# Mutating an antibody Fv against RNA polymerase subunit omega

The target is DNA-directed RNA polymerase subunit omega from Clostridia.

Target sequence: MRQPSLDILMGKMESKYALVVAAAKRARLLTDGAETLINVTPNEANKPVSIALEEIAAGKINVESPKGGIK

Starting Fv, with heavy (HC) and light (LC) chains each numbered sequentially: VH: DVQLQESGPSLVKPSQTLSLTCSVTGDSITSHRWSWIRKFPGNRLEYMGFVSSSGSTLYNPSLKSRISITRDTSKNQYYLDLNSVTTEDTATYYCANAGLDYWGQGTLVTVSA VL: DIVLTQSPATLSVTPGNSVSLSCRASQSIDDFLHWYQQKSHESPRLLIKYTEPYNSGIPSRFSGSGSGTDFTLSINSVETEDFGMYFCQQNYNFIATFGGGTKLEIK

This is the structural model for those sequences.
């Protein structure tokens, strides 16, 4: 996945920060045993962070609000 | 509380298949990923692989052609098969959950003629 | 492969003194590094997950630190029940790897 241009940055600064936080939190859940939310075999993407990013890109991660967090 | 218990033979002859069972209580094996780990003489630990809640598997590449991890959800058990063993496969075998925070007691399997 | 190198291989300590155990990763693993204690004839016990004690049952004298490639397990005021093997473990990849271990023994 190529890095998006800075053109989206002003409206996306919070989104980029949210993406990093969401990916990190999801990666920890995957390493702790949570199942993937996409049809990807672990041997094709050996890193939980990579799978977390794929899940977010596929719209499978419902990250919301200060009180809930991921799941 | 989740509890895991290994069972199977303690002695296997070279070239045979080492087969172990992990019995899980306190949770359904379809809820998590479940792992096998072994500890060789000399205290080296090796992660062998897992089976997921969907039945998908991932194996340590060093064992890929010899290892199979399967499950029987009706018995709440999962299994290790390691083919074509040699004396170098002598180790204590552990089952564990994916987070490696719950481990079985371990079972010593000796591979000897 | 992510290789974890633990040092020293053996650490002799008088109870009451403090020690540090080292684990070095062959590449950055962020904070995906965990520490286990294993006493003779027992299964590994998770002490430190990421950089924090695993749960409230872990004595407060145990703490973890580091990120990237260099990690340390610290035991403040070692007690006699602390001797045994200590292993670091990474799960930055789904296929975990373990360090070779440090034996903590009474001097």
């Amino acid at each position: 996945m190529r890095q998006p241009s800075l053109d989206i940055l002003m409206g996306k600064m919070e989104s980029k920060y949210a993406l990093v936080v969401a990916a990190a939190k999801r990666a920890r859940l995957l390493t702790d045993g949570a199942e993937t939310l996409i049809n990807v075999t672990p041997n094709e993407a050996n890193k939980p962070v990579s799978i977390a990013l794929e899940e977010i890109a596929a719209g499978k991660i419902n990250v919301e609000s200060p009180k809930g967090g991921i799941k | 509380d989740v509890q895991l218990q290994e069972s199977g033979p303690s002695l296997v002859k070279p070239s045979q298949t080492l087969s172990l069972t992990c019995s899980v209580t306190g949770d359904s094996i379809t809820s998590h990923r479940w792992s096998w780990i072994r500890k060789f003489p000399g205290n080296r630990l090796e992660y062998m692989g897992f089976v997921s809640s969907s039945g998908s598997t991932l194996y340590n590449p060093s064992l890929k052609s010899r290892i199979s991890i399967t499950r029987d959800t009706s018995k709440n058990q999962y299994y290790l098969d390691l083919n074509s063993v040699t004396t170098e496969d002598t180790a204590t075998y552990y089952c564990a959950n994916a987070g490696l925070d719950y481990w079985g007691q371990g079972t010593l399997v000796t591979v000897s003629a | 492969d992510i290789v974890l190198t633990q040092s020293p291989a053996t650490l002799s300590v008088t109870p009451g003194n403090s020690v540090s155990l080292s684990c070095r990763a062959s590449q950055s693993i962020d904070d995906f590094l965990h520490w286990y204690q294993q006493k003779s004839h027992e299964s590994p016990r998770l002490l430190i997950k990421y950089t924090e004690p695993y749960n409230s049952g872990i004595p407060s004298r145990f703490s973890g630190s580091g990120s990237g490639t260099d990690f340390t397990l610290s035991i403040n005021s070692v007690e006699t029940e602390d001797f045994g093997m200590y292993f670091c473990q990474q799960n930055y990849n789904f296929i975990a790897t373990f360090g070779g271990g440090t034996k903590l023994e009474i001097k």

All structures here, and all gains, losses and neutral effects, are computed rather than measured.

1. LC F32W enlarges a CDR-L1 ring that rests on the target's helical A27 and T31. The mutation is predicted to be neutral, so the starting Fv remains the working design. The indole also reaches target R28, P48 and V49, and LC N91 gains a hydrogen bond to target T31. There seems to be room here, but little reward for filling it.

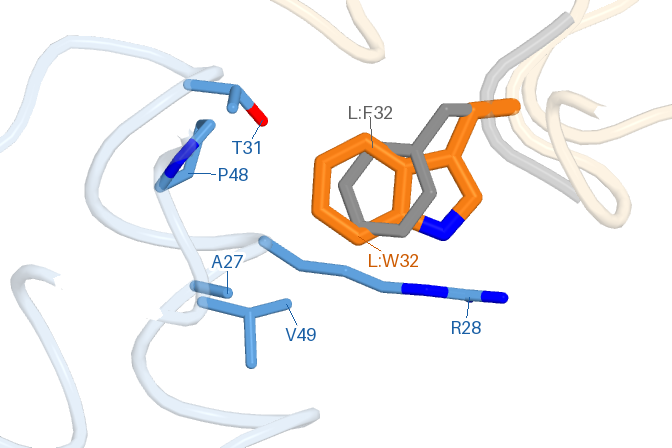
LC F32W with target A27, R28, T31, P48 and V49, showing the old side chain in gray, the new in orange and the target in blue. Only one of the repeated predictions is pictured each time, with dashes for its possible hydrogen bonds; the text goes by what most predictions agree on, which may be fewer bonds.

2. HC L58I moves the branch point of a CDR-H2 side chain lying against target P42 and N43. It scores level with the working design and is set aside. Isoleucine meets the same residues, suggesting that this contact is insensitive to exact shape.

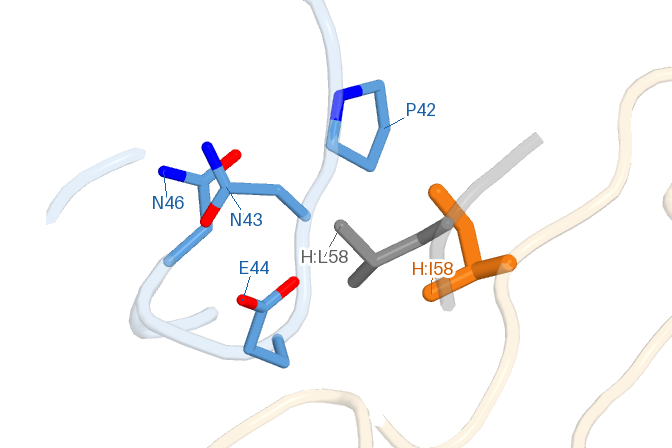
HC L58I with target P42, N43, E44 and N46.

3. HC L58Y replaces that same leucine, next to target P42 and N43, with an aromatic ring. The predicted effect is neutral, and leucine stays. Tyrosine shifts onto target N43 and E44, hydrogen bonding to the E44 backbone, while LC Y50 bonds to the backbone of target R28. These gains may only offset the loss of P42.

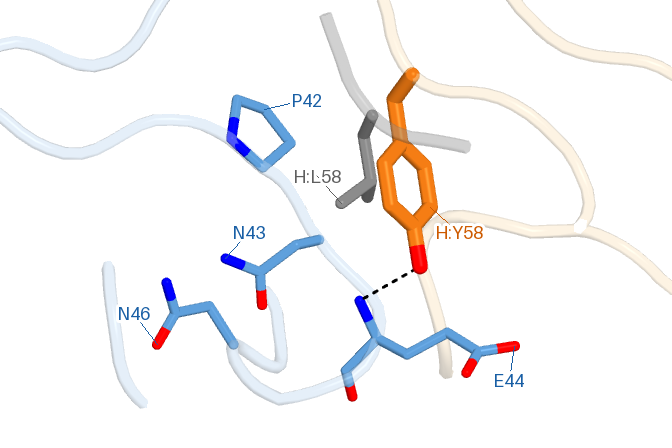
HC L58Y with target P42, N43, E44 and N46.

4. LC F94T puts a small polar residue in CDR-L3, where phenylalanine nestles among target L30, N46, P48 and I51. It is predicted to be deleterious and is dropped. The variant cannot be placed reliably on the target, so its contacts are unknown. Threonine probably covers too little of this largely nonpolar patch.

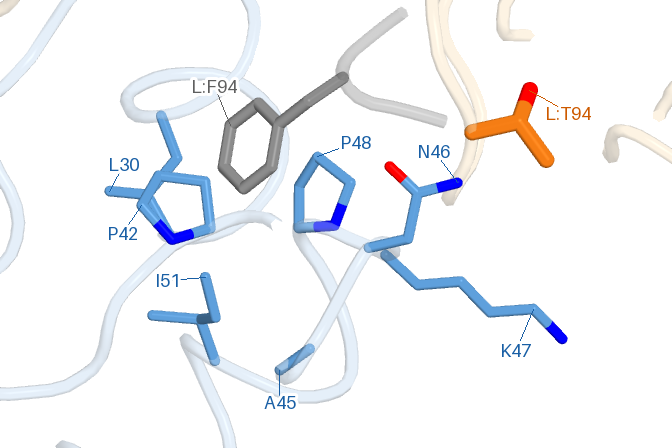
LC F94T overlaid on the working design's pose, with target L30, P42, A45, N46, K47, P48 and I51.

5. LC Y92P exchanges a CDR-L3 tyrosine that leans on target K47 for proline. It scores about the same and is not kept. Proline only grazes target K47 and P48. HC R33 gains contact with target E35 and LC Y50 with D32, but Y50 loses its hydrogen bond to target T31, and LC F94 leaves N46. The tyrosine ring appears dispensable.

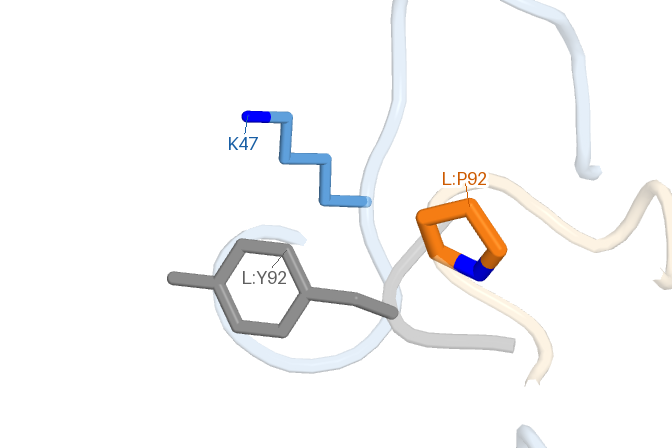
LC Y92P with target K47.

6. LC F94I substitutes an aliphatic side chain for the ring contacting target L30, N46, P48 and I51. This is predicted to destabilize the complex, so phenylalanine stays. No dependable binding geometry emerges. Since isoleucine and threonine both fall short, the site likely needs the ring's size or flatness as well as its hydrophobicity.

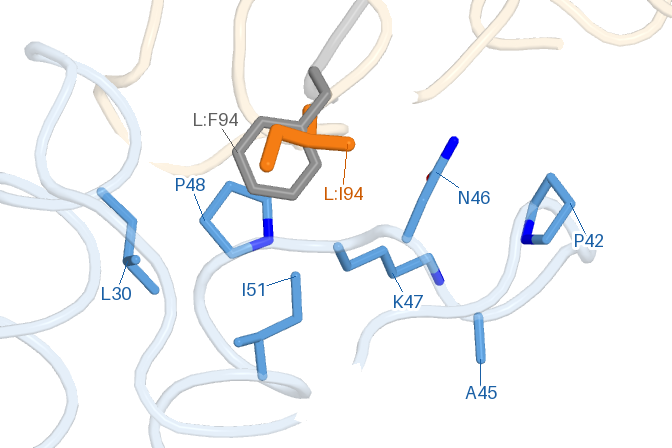
LC F94I with target L30, P42, A45, N46, K47, P48 and I51.

7. LC Y92N trades the tyrosine on target K47 for a small amide. It is predicted to be neutral, leaving the working design unchanged. Asparagine just brushes target K47 and P48, while LC F32 picks up target P48 and LC F94 picks up T36. As with proline, the K47 contact seems to be worth little.

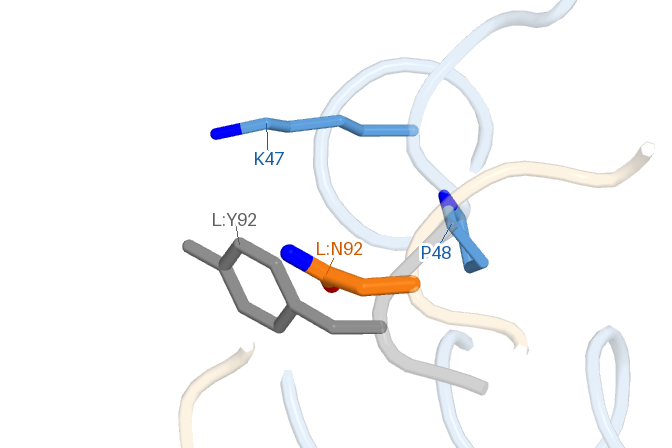
LC Y92N with target K47 and P48.

8. LC I95D places a carboxylate at a CDR-L3 position with no persistent target contact. The variant scores on a par with the working design and is not adopted. Aspartate skims target N46, while HC L58 loses target N43 and LC Y92 loses K47. The charge is probably too peripheral to matter much.

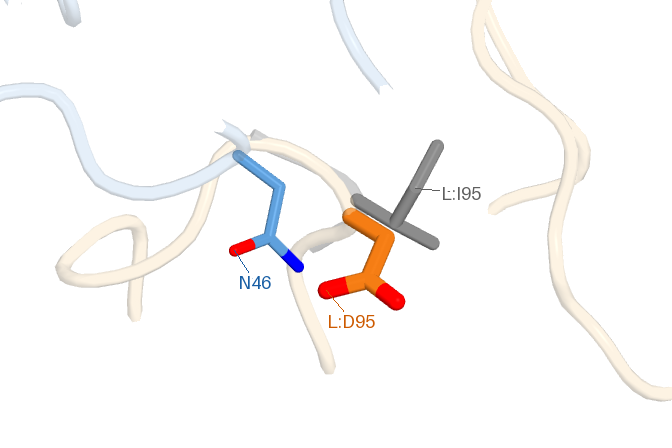
LC I95D with target N46.

9. HC G99A adds a methyl group in CDR-H3, where glycine scarcely reaches target T31 and D32. It is predicted to be beneficial and enters the working design. Alanine sits against target D32, and LC N91 gains a hydrogen bond to T31, although LC Y50 loses its bond to D32. The methyl may fill a small gap or steady the loop.

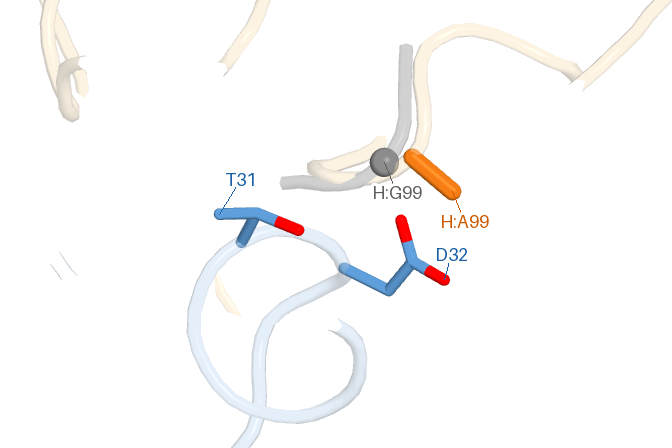
HC G99A with target T31 and D32.

10. LC A96K introduces a long cationic side chain in CDR-L3, where alanine has no lasting contact with the target. It scores above the working design and is carried forward. Lysine only brushes target T31. However, LC Y50 regains its hydrogen bond to target D32, HC L58 moves from target P42 onto A45 and N46, and LC Y92 releases K47. Lysine's own contact hardly explains the gain, which may be indirect.

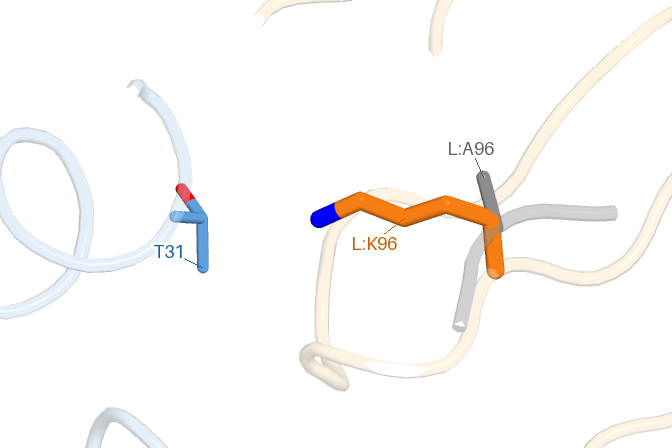
LC A96K with target T31.

11. HC R33K alters a CDR-H1 arginine that lies on target G33 and hydrogen bonds to the backbone of L30 and A34. The prediction is neutral, and arginine stays. Lysine keeps G33 and the A34 bond, gives up L30 and meets target E35, while LC Y50 bonds to the target's R28 backbone. Another long, positive donor apparently suffices.

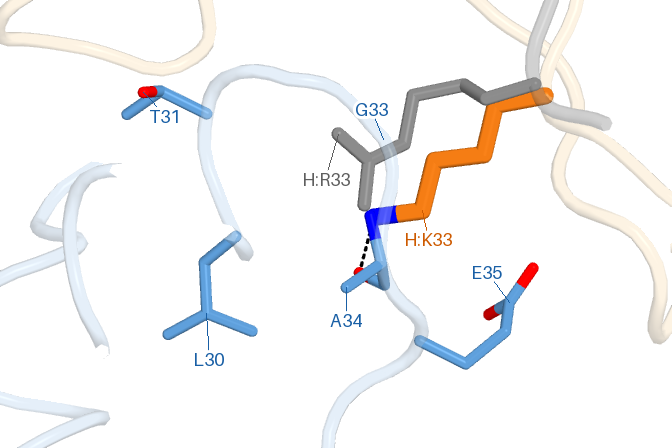
HC R33K with target L30, T31, G33, A34 and E35.

12. LC F94D puts an acid in place of the phenylalanine, which now contacts target L30, T31, A45, N46, P48 and I51 and bonds to N46 through its own backbone. It is predicted to be strongly deleterious and is rejected. The variant has no trustworthy placement on the target. Presumably the cost of burying a charge against nonpolar residues compounds the loss of the ring.

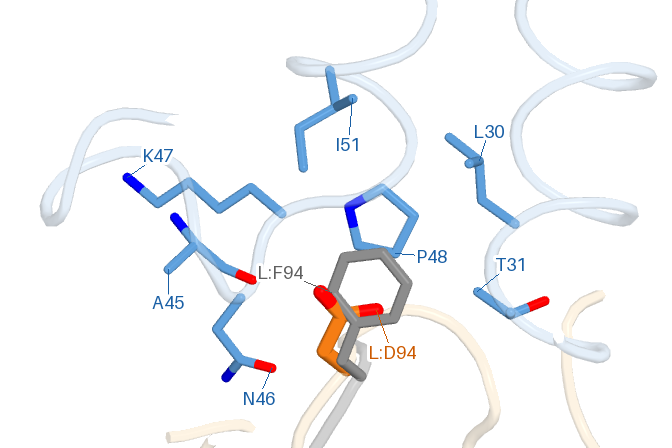
LC F94D overlaid on the working design's pose, with target L30, T31, A45, N46, K47, P48 and I51.

13. HC S53N lengthens a CDR-H2 residue that touches target E35 and hydrogen bonds to it through both side chain and backbone. It scores much the same, so serine remains. Asparagine keeps the contact and the side-chain bond but loses the backbone bond, and LC Y50 bonds to the target's R28 backbone. Either small donor seems to satisfy the carboxylate.

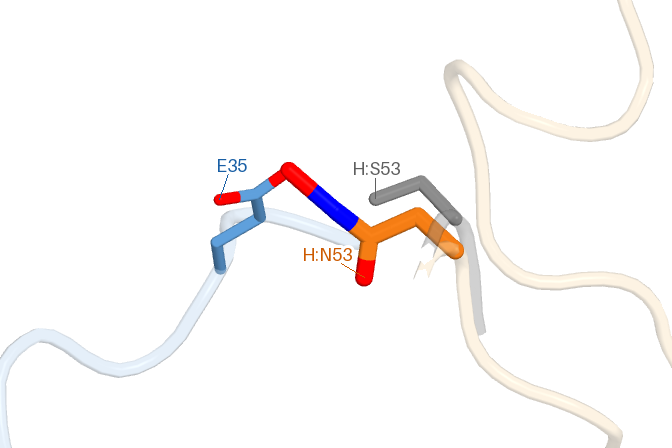
HC S53N with target E35.

14. HC R33V sets a short nonpolar residue where arginine touches target G33 and bonds to the L30 and A34 backbone. It scores below the working design and is discarded. Valine retains only G33, and a new backbone hydrogen bond from HC S54 to target E35 does not compensate. Given that lysine is tolerated, donating to the target backbone is probably what counts.

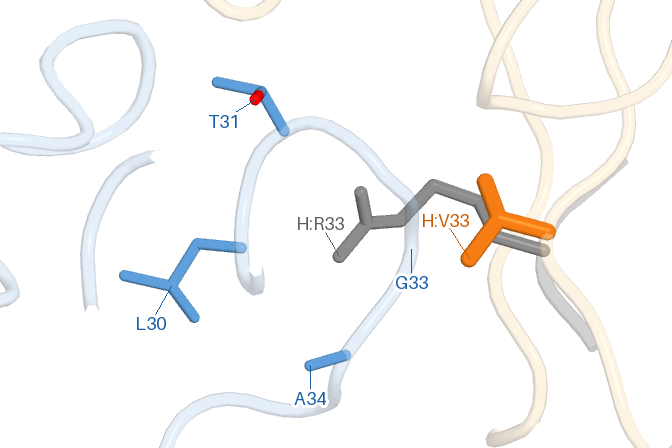
HC R33V with target L30, T31, G33 and A34.

15. LC N91S shortens a CDR-L3 side chain that hydrogen bonds to target T31. It is predicted to stabilize the complex and is kept. Serine lies against T31 and bonds to it through its own backbone. LC K96 now bonds to the target's T31 backbone, and LC F94 forms a backbone-to-backbone bond with target N46. The smaller residue may let the whole loop settle closer.

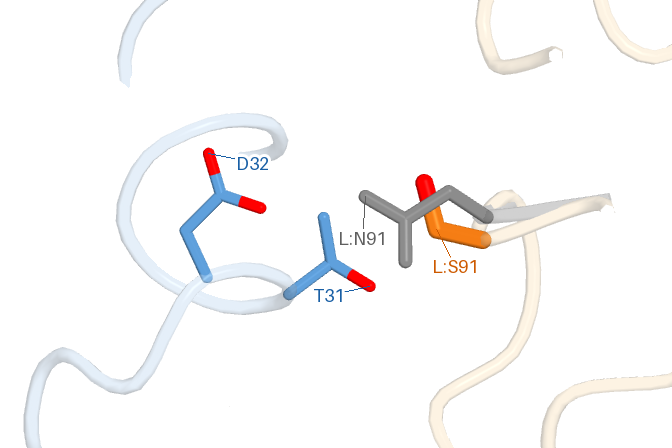
LC N91S with target T31 and D32.

The best design, HC G99A + LC A96K + LC N91S, scores far above the start, with moderate confidence in its predicted interface.

Final sequence: VH: DVQLQESGPSLVKPSQTLSLTCSVTGDSITSHRWSWIRKFPGNRLEYMGFVSSSGSTLYNPSLKSRISITRDTSKNQYYLDLNSVTTEDTATYYCANAALDYWGQGTLVTVSA VL: DIVLTQSPATLSVTPGNSVSLSCRASQSIDDFLHWYQQKSHESPRLLIKYTEPYNSGIPSRFSGSGSGTDFTLSINSVETEDFGMYFCQQSYNFIKTFGGGTKLEIK

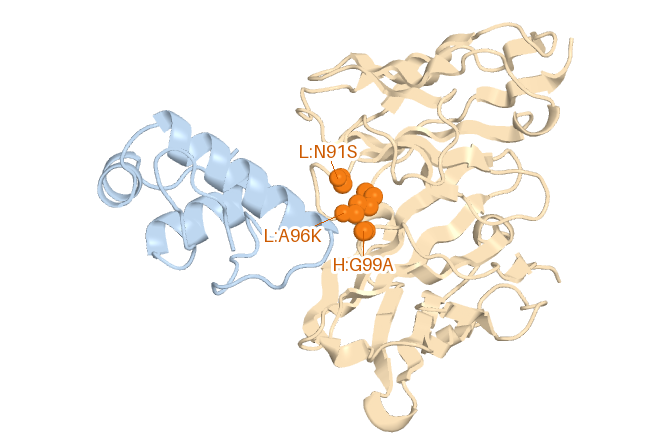
The final complex, with the target in pale blue, the binder in pale orange and side chains that differ from the start as orange spheres.

The predictions favor a binder anchored by phenylalanine at LC 94, on the patch around target L30, P48 and I51, and by a long, positive donor at HC 33 that reaches the target backbone near A34. Around target T31 and D32 they favor a close fit, with alanine at HC 99, serine at LC 91 and lysine at LC 96, which hydrogen bonds to T31 in the final model. That model also retains salt bridges from LC D31 to target R28 and from LC K49 to target D32, along with LC Y50 against both target residues, though no trial tests these positions.

A small donor suits HC 53, opposite target E35. The substitutions tried at HC 58 and LC 32, 92 and 95 make little predicted difference, even when they add contacts. The changes to avoid are a smaller aliphatic, polar or especially acidic residue at LC 94, and a short nonpolar one at HC 33.